# Tuning an antibody against a glutaredoxin-like domain

The surface this antibody Fv covered on a glutaredoxin-like domain (DUF836) took in a helix bearing both polar and hydrophobic side chains, along with several neighbouring loops. All structures and outcomes described here came from computation, with designs compared by interface scores and nothing measured in the laboratory.

Target sequence: MIRLRLYTTLGCHLCERQESLLALLLQSDYNLEKIEISDDEALIERYGVRIPVLADEAGEELDRGFEPPRLAAWLAERHWLDEAAWQRLNAGESEPREEERKPSGPRPAGRRYLL

Starting design: VH: QVQLVQSGAEVKKPGASVKVSCKASGYNFLLYYTEWVRQAPRQGLEWMGEIFPLVGSTRLNQKFKDRVTMTRDTSTSTVYMELSSLRSEDTAVYYCARHDYHDGLDYWGQGTLVTVSS VL: DIVMTQTPLSLSVTPGQPASISCRSSQSLLHLLGFYLLYWYLHKPGQPPQLLIYEASNRASGVPDRFSGSGSGTDFTLKISRVEAEDVGVYYCMQSLQGRYTFGGGTKVEIK

Structure prediction before any mutation:
């Protein structure tokens, strides 16, 4: 049984994207514990600018797992990747314009407009 | 090239339904939320809701929750918005738009005029 | 829902002069992801809206550098350093906190 934790908050589009990618790309049944960080000051301090963050049972974390190649690589390293599902998803993806990709990549880590 | 092409203008009577289509191309539409926004004559923009095509899940503006349905057809890369029990105040231009990974609505369809008249 | 209030309702600007549009939200737009979830759009006549500014201060691809966004908390500003004829249209701010969007009422910009 694959066991995962996802540090998340309600209304987070990137977090929801990562959940959906997990459901598509995991090769077998899994248990996903979603941890709402907004109610815990320690979790906000650790994860607030990083969410979504995915963690395995060993505590190894994946930042930006809403990026399909990053998630696929992380799952493949653990032998959890559904290779056929990954190939279908990757084949249907058009190549993004590099200009748009640069400015629309992951939000700058550790940056806050008033912090 | 990213493109969203919407179905043509429609004229409807009060009480009818309308279904507007939005065909995506130039990107993997499964991985981006598609938003629906409308503009009534002489009014501002109003968000109606969104769909995530990968799973078909939706989030709808409470104002429209009982009258709007959003669906998708993954084989044609098309999303649909259906508004039922039409009223004259539903006369508007309806837009679909792509939600970018981390920012706003970066690509918009051309708009679909829906006219509701008695 | 978060209420977005724009001022002024309209601007008449001499070409080459600056313009400034204000947007105030009913609550802070700072999200746990560390960004202000505030966006600016231009709706030109006969065209769909176009994204100008994302996350309060970042210009979208292809947007001229005469457009700049600033602000924090509940108060945000869009500035056009030198208004040109192609800048005519209605400007909207939008918030996306909690994955739900509300738009400001719009600011019409015209050339005097």
């Amino acid at each position: 049984m694959i066991r995962l934790r996802l540090y998340t908050t309600l209304g987070c589009h990137l977090c929801e994207r990562q959940e959906s990618l997990l459901a598509l790309l995991l090769q077998s049944d899994y248990n996903l514990e979603k941890i709402e960080i907004s109610d815990d000051e320690a979790l906000i301090e650790r994860y607030g600018v990083r969410i979504p963050v995915l963690a395995d049972e060993a505590g190894e974390e994946l930042d930006r797992g809403f990026e399909p190649p990053r998630l696929a690589a992380w799952l493949a390293e653990r032998h959890w990747l559904d290779e056929a599902a990954w190939q279908r998803l990757n084949a249907g993806e058009s190549e993004p314009r590099e200009e748009e990709r640069k400015p629309s990549g992951p939000r700058p880590a550790g940056r806050r407009y008033l912090l | 090239q990213v493109q969203l092409v919407q179905s043509g203008a429609e004229v409807k009577k009060p009480g009818a339904s309308v279904k507007v289509s939005c065909k995506a191309s130039g990107y993997n539409f499964l991985l981006y939320y598609t938003e629906w926004v409308r503009q009534a004559p002489r009014q501002g923009l109003e968000w109606m809701g969104e769909i995530f095509p990968l799973v078909g899940s939706t989030r709808l503006n409470q104002k429209f929750k009982d009258r709007v349905t959003m669906t998708r057809d993954t084989s044609t890369s098309t999303v649909y918005m259906e508004l039922s029990s039409l009223r004259s105040e539903d006369t508007a231009v309806y837009y679909c738009a792509r939600h970018d990974y981390h920012d706003g609505l970066d690509y918009w369809g051309q708009g679909t005029l829906v006219t509701v008249s008695s | 829902d978060i209420v977005m209030t724009q001022t002024p309702l309209s601007l008449s600007v001499t070409p080459g002069q600056p313009a400034s549009i204000s947007c105030r939200s009913s609550q802070s737009l700072l999200h746990l992801l560390g960004f202000y979830l505030l966006y600016w759009y231009l709706h030109k006549p006969g065209q769909p809206p176009q994204l100008l500014i994302y996350e309060a201060s970042n210009r979208a691809s292809g947007v001229p550098d005469r457009f700049s966004g600033s602000g924090s908390g509940t108060d945000f500003t869009l500035k056009i350093s030198r208004v040109e004829a192609e800048d005519v249209g209605v400007y909207y701010c939008m918030q996306s906190l909690q994955g739900r969007y509300t738009f400001g009422g719009g600011t019409k910009v015209e050339i005097k």

Residues are numbered sequentially along each chain, not by an antibody convention. Binder residues are marked VH or VL, and unmarked residues belong to the target. Each round began from the running best and was compared with it.

1. VH Y33G gave a far poorer predicted binder than the starting design. In CDR-H1, the tyrosine had rested against H13 and formed a hydrogen bond to E16, engaging two residues of the helix at once. Glycine has no side chain to do either job, which probably accounts for the loss, although the variant could not be placed on the target with confidence. The starting design remained the running best.

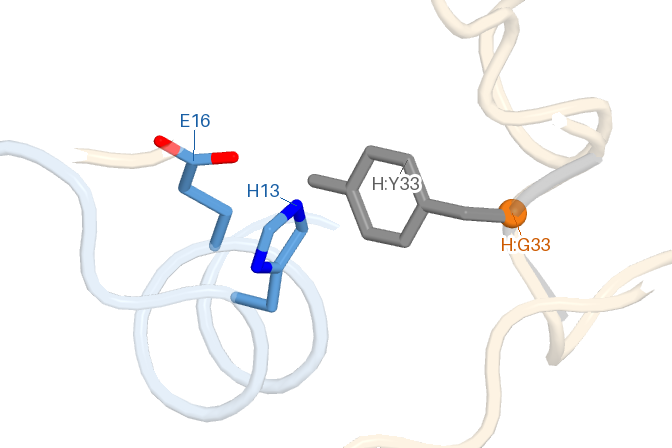
VH Y33G is laid onto the earlier pose beside H13 and E16, with the old side chain in gray, the new residue in orange and target residues in blue. Throughout, dashed lines are the polar contacts of just the one model drawn; a bond that most other predictions lack is treated as absent in the text.

2. VL L32G was predicted to impair binding. This CDR-L1 leucine had lain against the loop residues T9 and S38, whereas glycine only grazed S38 and I44. The binder shifted and VL L33 picked up I37, apparently too little to replace the missing hydrophobic bulk. The leucine was kept.

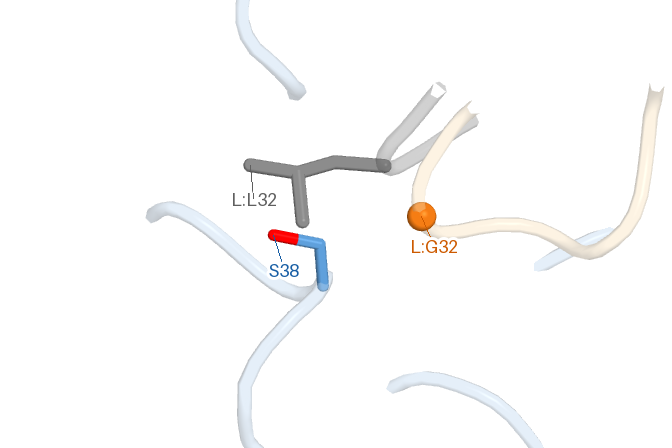
VL L32G is shown near S38, with the old binder laid onto the new pose.

3. VL H31F was expected to enhance affinity greatly. Histidine at this CDR-L1 position had hardly reached T9, while phenylalanine settled against it. As the pose adjusted, VH N28 gained a hydrogen bond to E93, VH H99 gained one to H13, and VH Y101 met F66, although VL L33 left I51. The larger, nonpolar ring may have suited the threonine's methyl group and helped seat both chains. This variant became the running best.

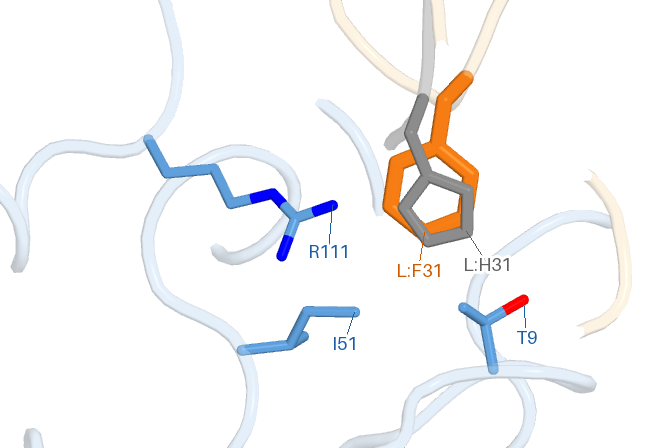
VL H31F is shown with T9, I51 and R111.

4. VL S61G left predicted binding essentially unchanged. Neither serine nor glycine at this CDR-L2 position made lasting contact with the target, so there was probably little to gain or lose. A contact between VL Q98 and L10 disappeared without evident cost, and the mutation was not carried forward.

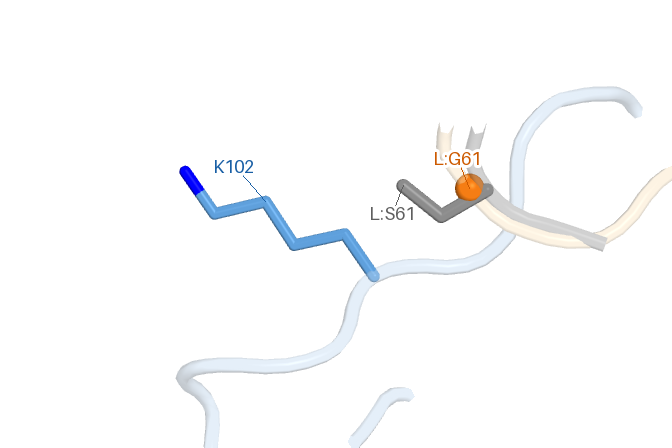
VL S61G is shown with K102.

5. VH V55Y, VH Y101N and VL Y101H together were inferior by the score. The new CDR-H2 tyrosine leaned on S20, which valine had only brushed. In CDR-H3, asparagine kept the L14 contact and the hydrogen bond to R17, but gave up the ring's packing against R17 and F66. In CDR-L3, histidine did not hold the tyrosine's contact with H13. The pose also moved, separating VH N28 from E93 and VL F35 from R111. Losing two well-placed tyrosines plausibly outweighed adding one, but no single mutation can be blamed. All three were dropped.

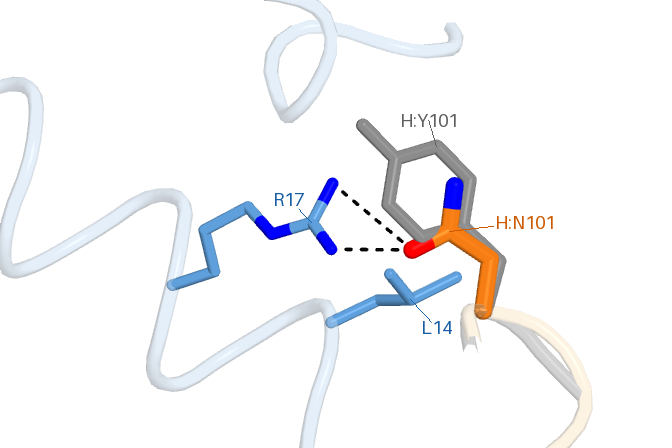
VH Y101N is shown beside L14 and R17, with the old binder laid onto the new pose.

6. VH L31Y made a poorer predicted binder. The CDR-H1 leucine had touched P68 and made a backbone hydrogen bond to R17. Tyrosine preserved both and added packing against R17, L89 and E93, and further contacts appeared elsewhere. The contacts therefore do not explain the result, though a cost for burying the hydroxyl is one possibility. The running best stayed as it was.

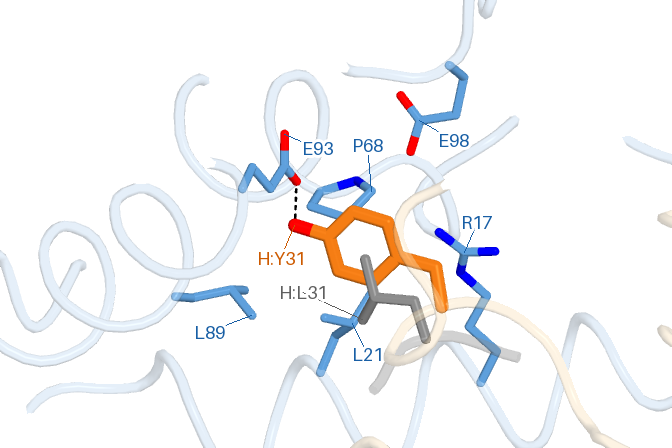
VH L31Y is shown among R17, L21, P68, L89, E93 and E98.

7. VH L54H was expected to reduce affinity sharply. Leucine in CDR-H2 had met L21, pairing two hydrophobic side chains. Histidine sat against S20 and L24 instead, in an altered pose where VH L31 gained packing on R17 and L21 but VL L33 lost G48 and V49. A polar ring seems a poor match for this greasy stretch of the helix, and the leucine was retained.

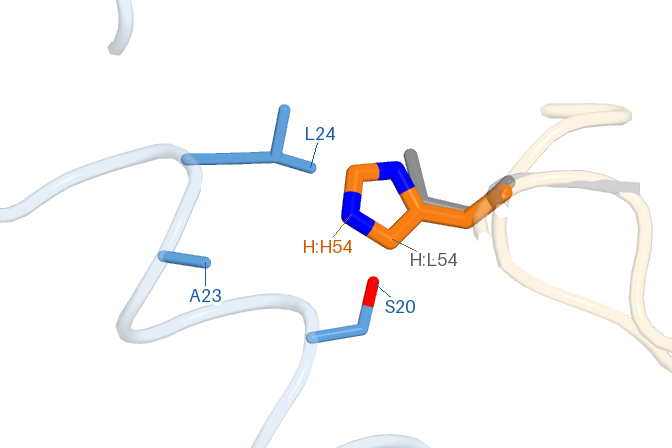
VH L54H is shown near S20, A23 and L24, with the old binder laid onto the new pose.

8. VL L33R came out about level by the score. The CDR-L1 leucine had covered I44, G48 and V49. Arginine kept I44 and reached E41 to form a salt bridge, while VL L32 gained I44 and VH N28 lost its hydrogen bond to E93. The new charge pair may simply have offset what was given up. The mutation was not adopted.

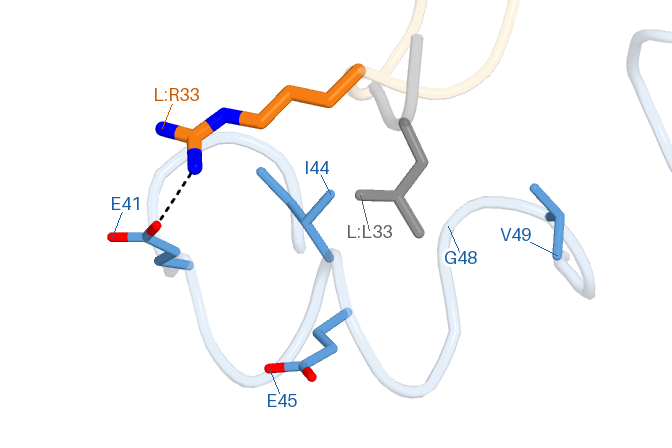
VL L33R is shown with E41, I44, E45, G48 and V49.

9. VH H99Q was predicted to improve binding. Both residues at this CDR-H3 position lay against H13 and hydrogen-bonded to it, so the visible differences were elsewhere. VH L54 gained L24, VH V55 gained S20 and VH H102 gained Y113, while VL Q98 lost L10. The more flexible glutamine perhaps held H13 while letting nearby loops settle closer. This design became the running best.

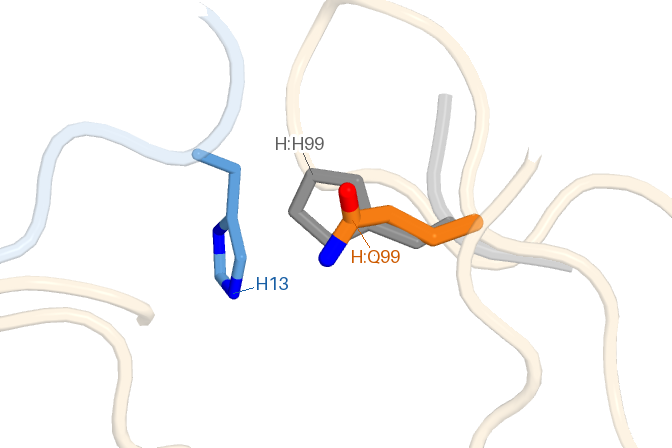
VH H99Q is shown next to H13.

10. VH R59S was inferior by the score. The CDR-H2 arginine had supplied a hydrogen bond to H13 and a salt bridge to E16, and serine kept no steady hold on the target. The binder moved, and VL F31 lost its contact with I51. Both length and positive charge probably mattered here, so the arginine stayed.

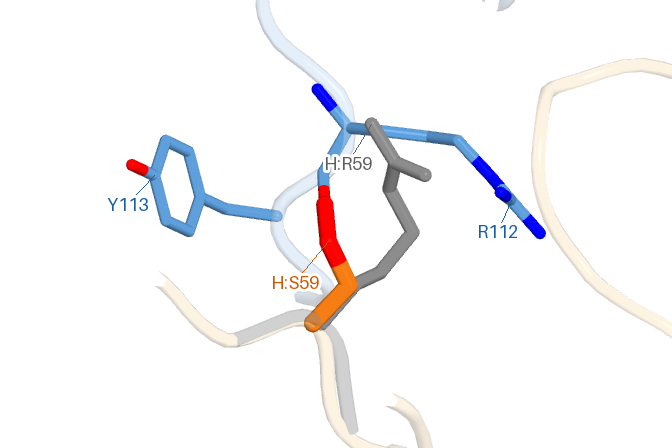
VH R59S is shown with R112 and Y113, with the old binder laid onto the new pose.

11. VH E50Q, VH D103L and VL E55A produced a far poorer predicted binder. VH E50 in CDR-H2 and VH D103 in CDR-H3 had each hydrogen-bonded to H13. Glutamine only skimmed that residue, and leucine found no stable partner. In CDR-L2, alanine gave up a marginal contact with R111. The pose changed, and VH R59 also lost its bond to H13. Stripping the polar partners from H13 is the likeliest cause, although the mutations were not tested separately. None was kept.

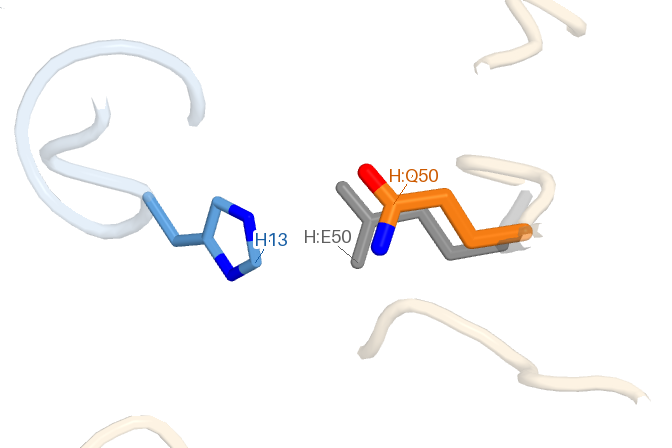
VH E50Q is shown beside H13.

12. VH Y107F made no appreciable difference to predicted binding. The tyrosine at the end of CDR-H3 had only a glancing contact with the target's R101, and phenylalanine had none that persisted. Despite a shift in pose that parted VH H102 from Y113, the hydroxyl appeared dispensable. The running best was unchanged.

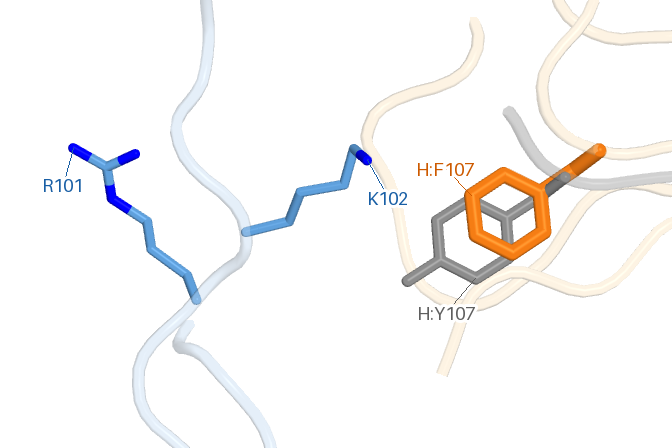
VH Y107F is shown with the target's R101 and K102.

13. VH L31F, VH F52Y and VH H102T together yielded a better predicted binder. Phenylalanine in CDR-H1 kept the backbone bond to R17 and the P68 contact, and extended to L21 and L89. Tyrosine in CDR-H2 covered R17 and S20 as its predecessor had, while threonine in CDR-H3 let go of Y113. Elsewhere, VH N28 formed a backbone-to-backbone hydrogen bond with E93 and VH L54 reached L89, though VH Y101 lost its bond to R17. A wholly nonpolar ring at VH position 31 may fit this hydrophobic patch better than the tyrosine of round 6, but the gain belongs to the set. All three were carried forward.

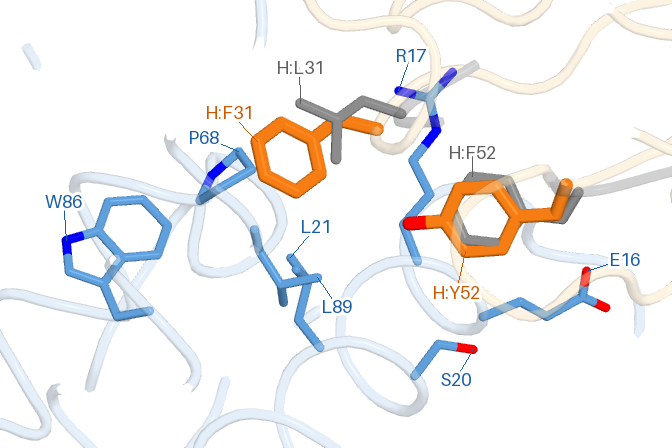
VH L31F and VH F52Y are shown among E16, R17, S20, L21, P68, W86 and L89.

14. VH Q99H, VH T102D and VH D103T, all in CDR-H3, were predicted to impair binding severely. Glutamine had hydrogen-bonded to both H13 and R17, whereas histidine merely rested against H13. Threonine lost the bond that VH D103 had made to H13. The new VH D102 formed salt bridges with the target's K102 and R112, but the binder shifted, pulling VH N28 from L89 and E93, and VH F31 from L21. Those charge pairs apparently could not replace the bonds to the helix, and the set was dropped.

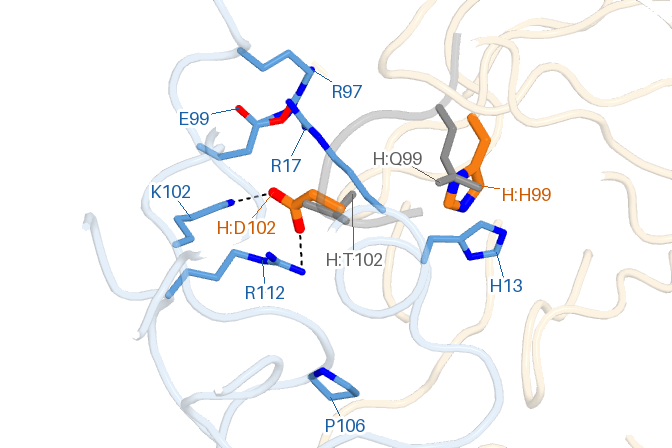
VH T102D and VH Q99H are shown with target residues including H13, R17, K102 and R112.

The best design overall came from round 13 and carried VL H31F with VH L31F, VH F52Y, VH H99Q and VH H102T. It was a far better predicted binder than the start, and its interface was modelled with confidence.

Final design: VH: QVQLVQSGAEVKKPGASVKVSCKASGYNFLFYYTEWVRQAPRQGLEWMGEIYPLVGSTRLNQKFKDRVTMTRDTSTSTVYMELSSLRSEDTAVYYCARQDYTDGLDYWGQGTLVTVSS VL: DIVMTQTPLSLSVTPGQPASISCRSSQSLLFLLGFYLLYWYLHKPGQPPQLLIYEASNRASGVPDRFSGSGSGTDFTLKISRVEAEDVGVYYCMQSLQGRYTFGGGTKVEIK

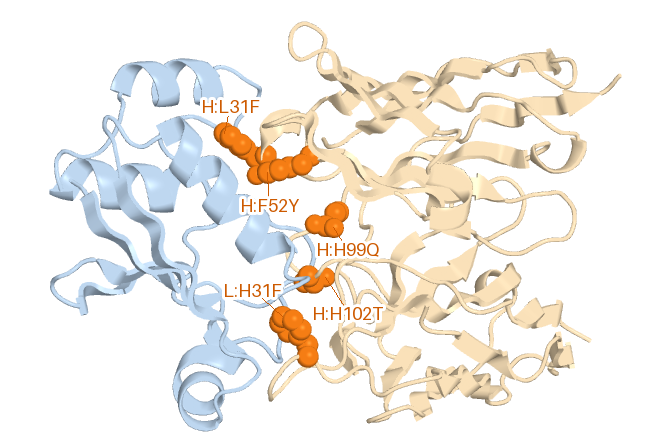
The final complex is shown with the target in pale blue, the binder in pale orange and the side chains that differ from the start as orange spheres.

The predictions favor a binder that surrounds H13 with hydrogen-bonding partners, here VH E50, VH R59, VH Q99 and VH D103, and that meets E16 with the positive charge of VH R59 and the hydroxyl of VH Y33. They favor aromatic rings along the same helix, at VH positions 33, 52 and 101 and VL position 101. Nonpolar side chains suit the flanks, with VH F31 and VH L54 over the patch formed by L21, L24, P68 and L89, and VL F31 and VL L32 against the loops holding T9, S38 and I51. They argue against shrinking VH Y33, VH R59 or VL L32, placing histidine at VH position 54 or tyrosine at VH position 31, and trading the hydrogen bonds around H13 for salt bridges elsewhere.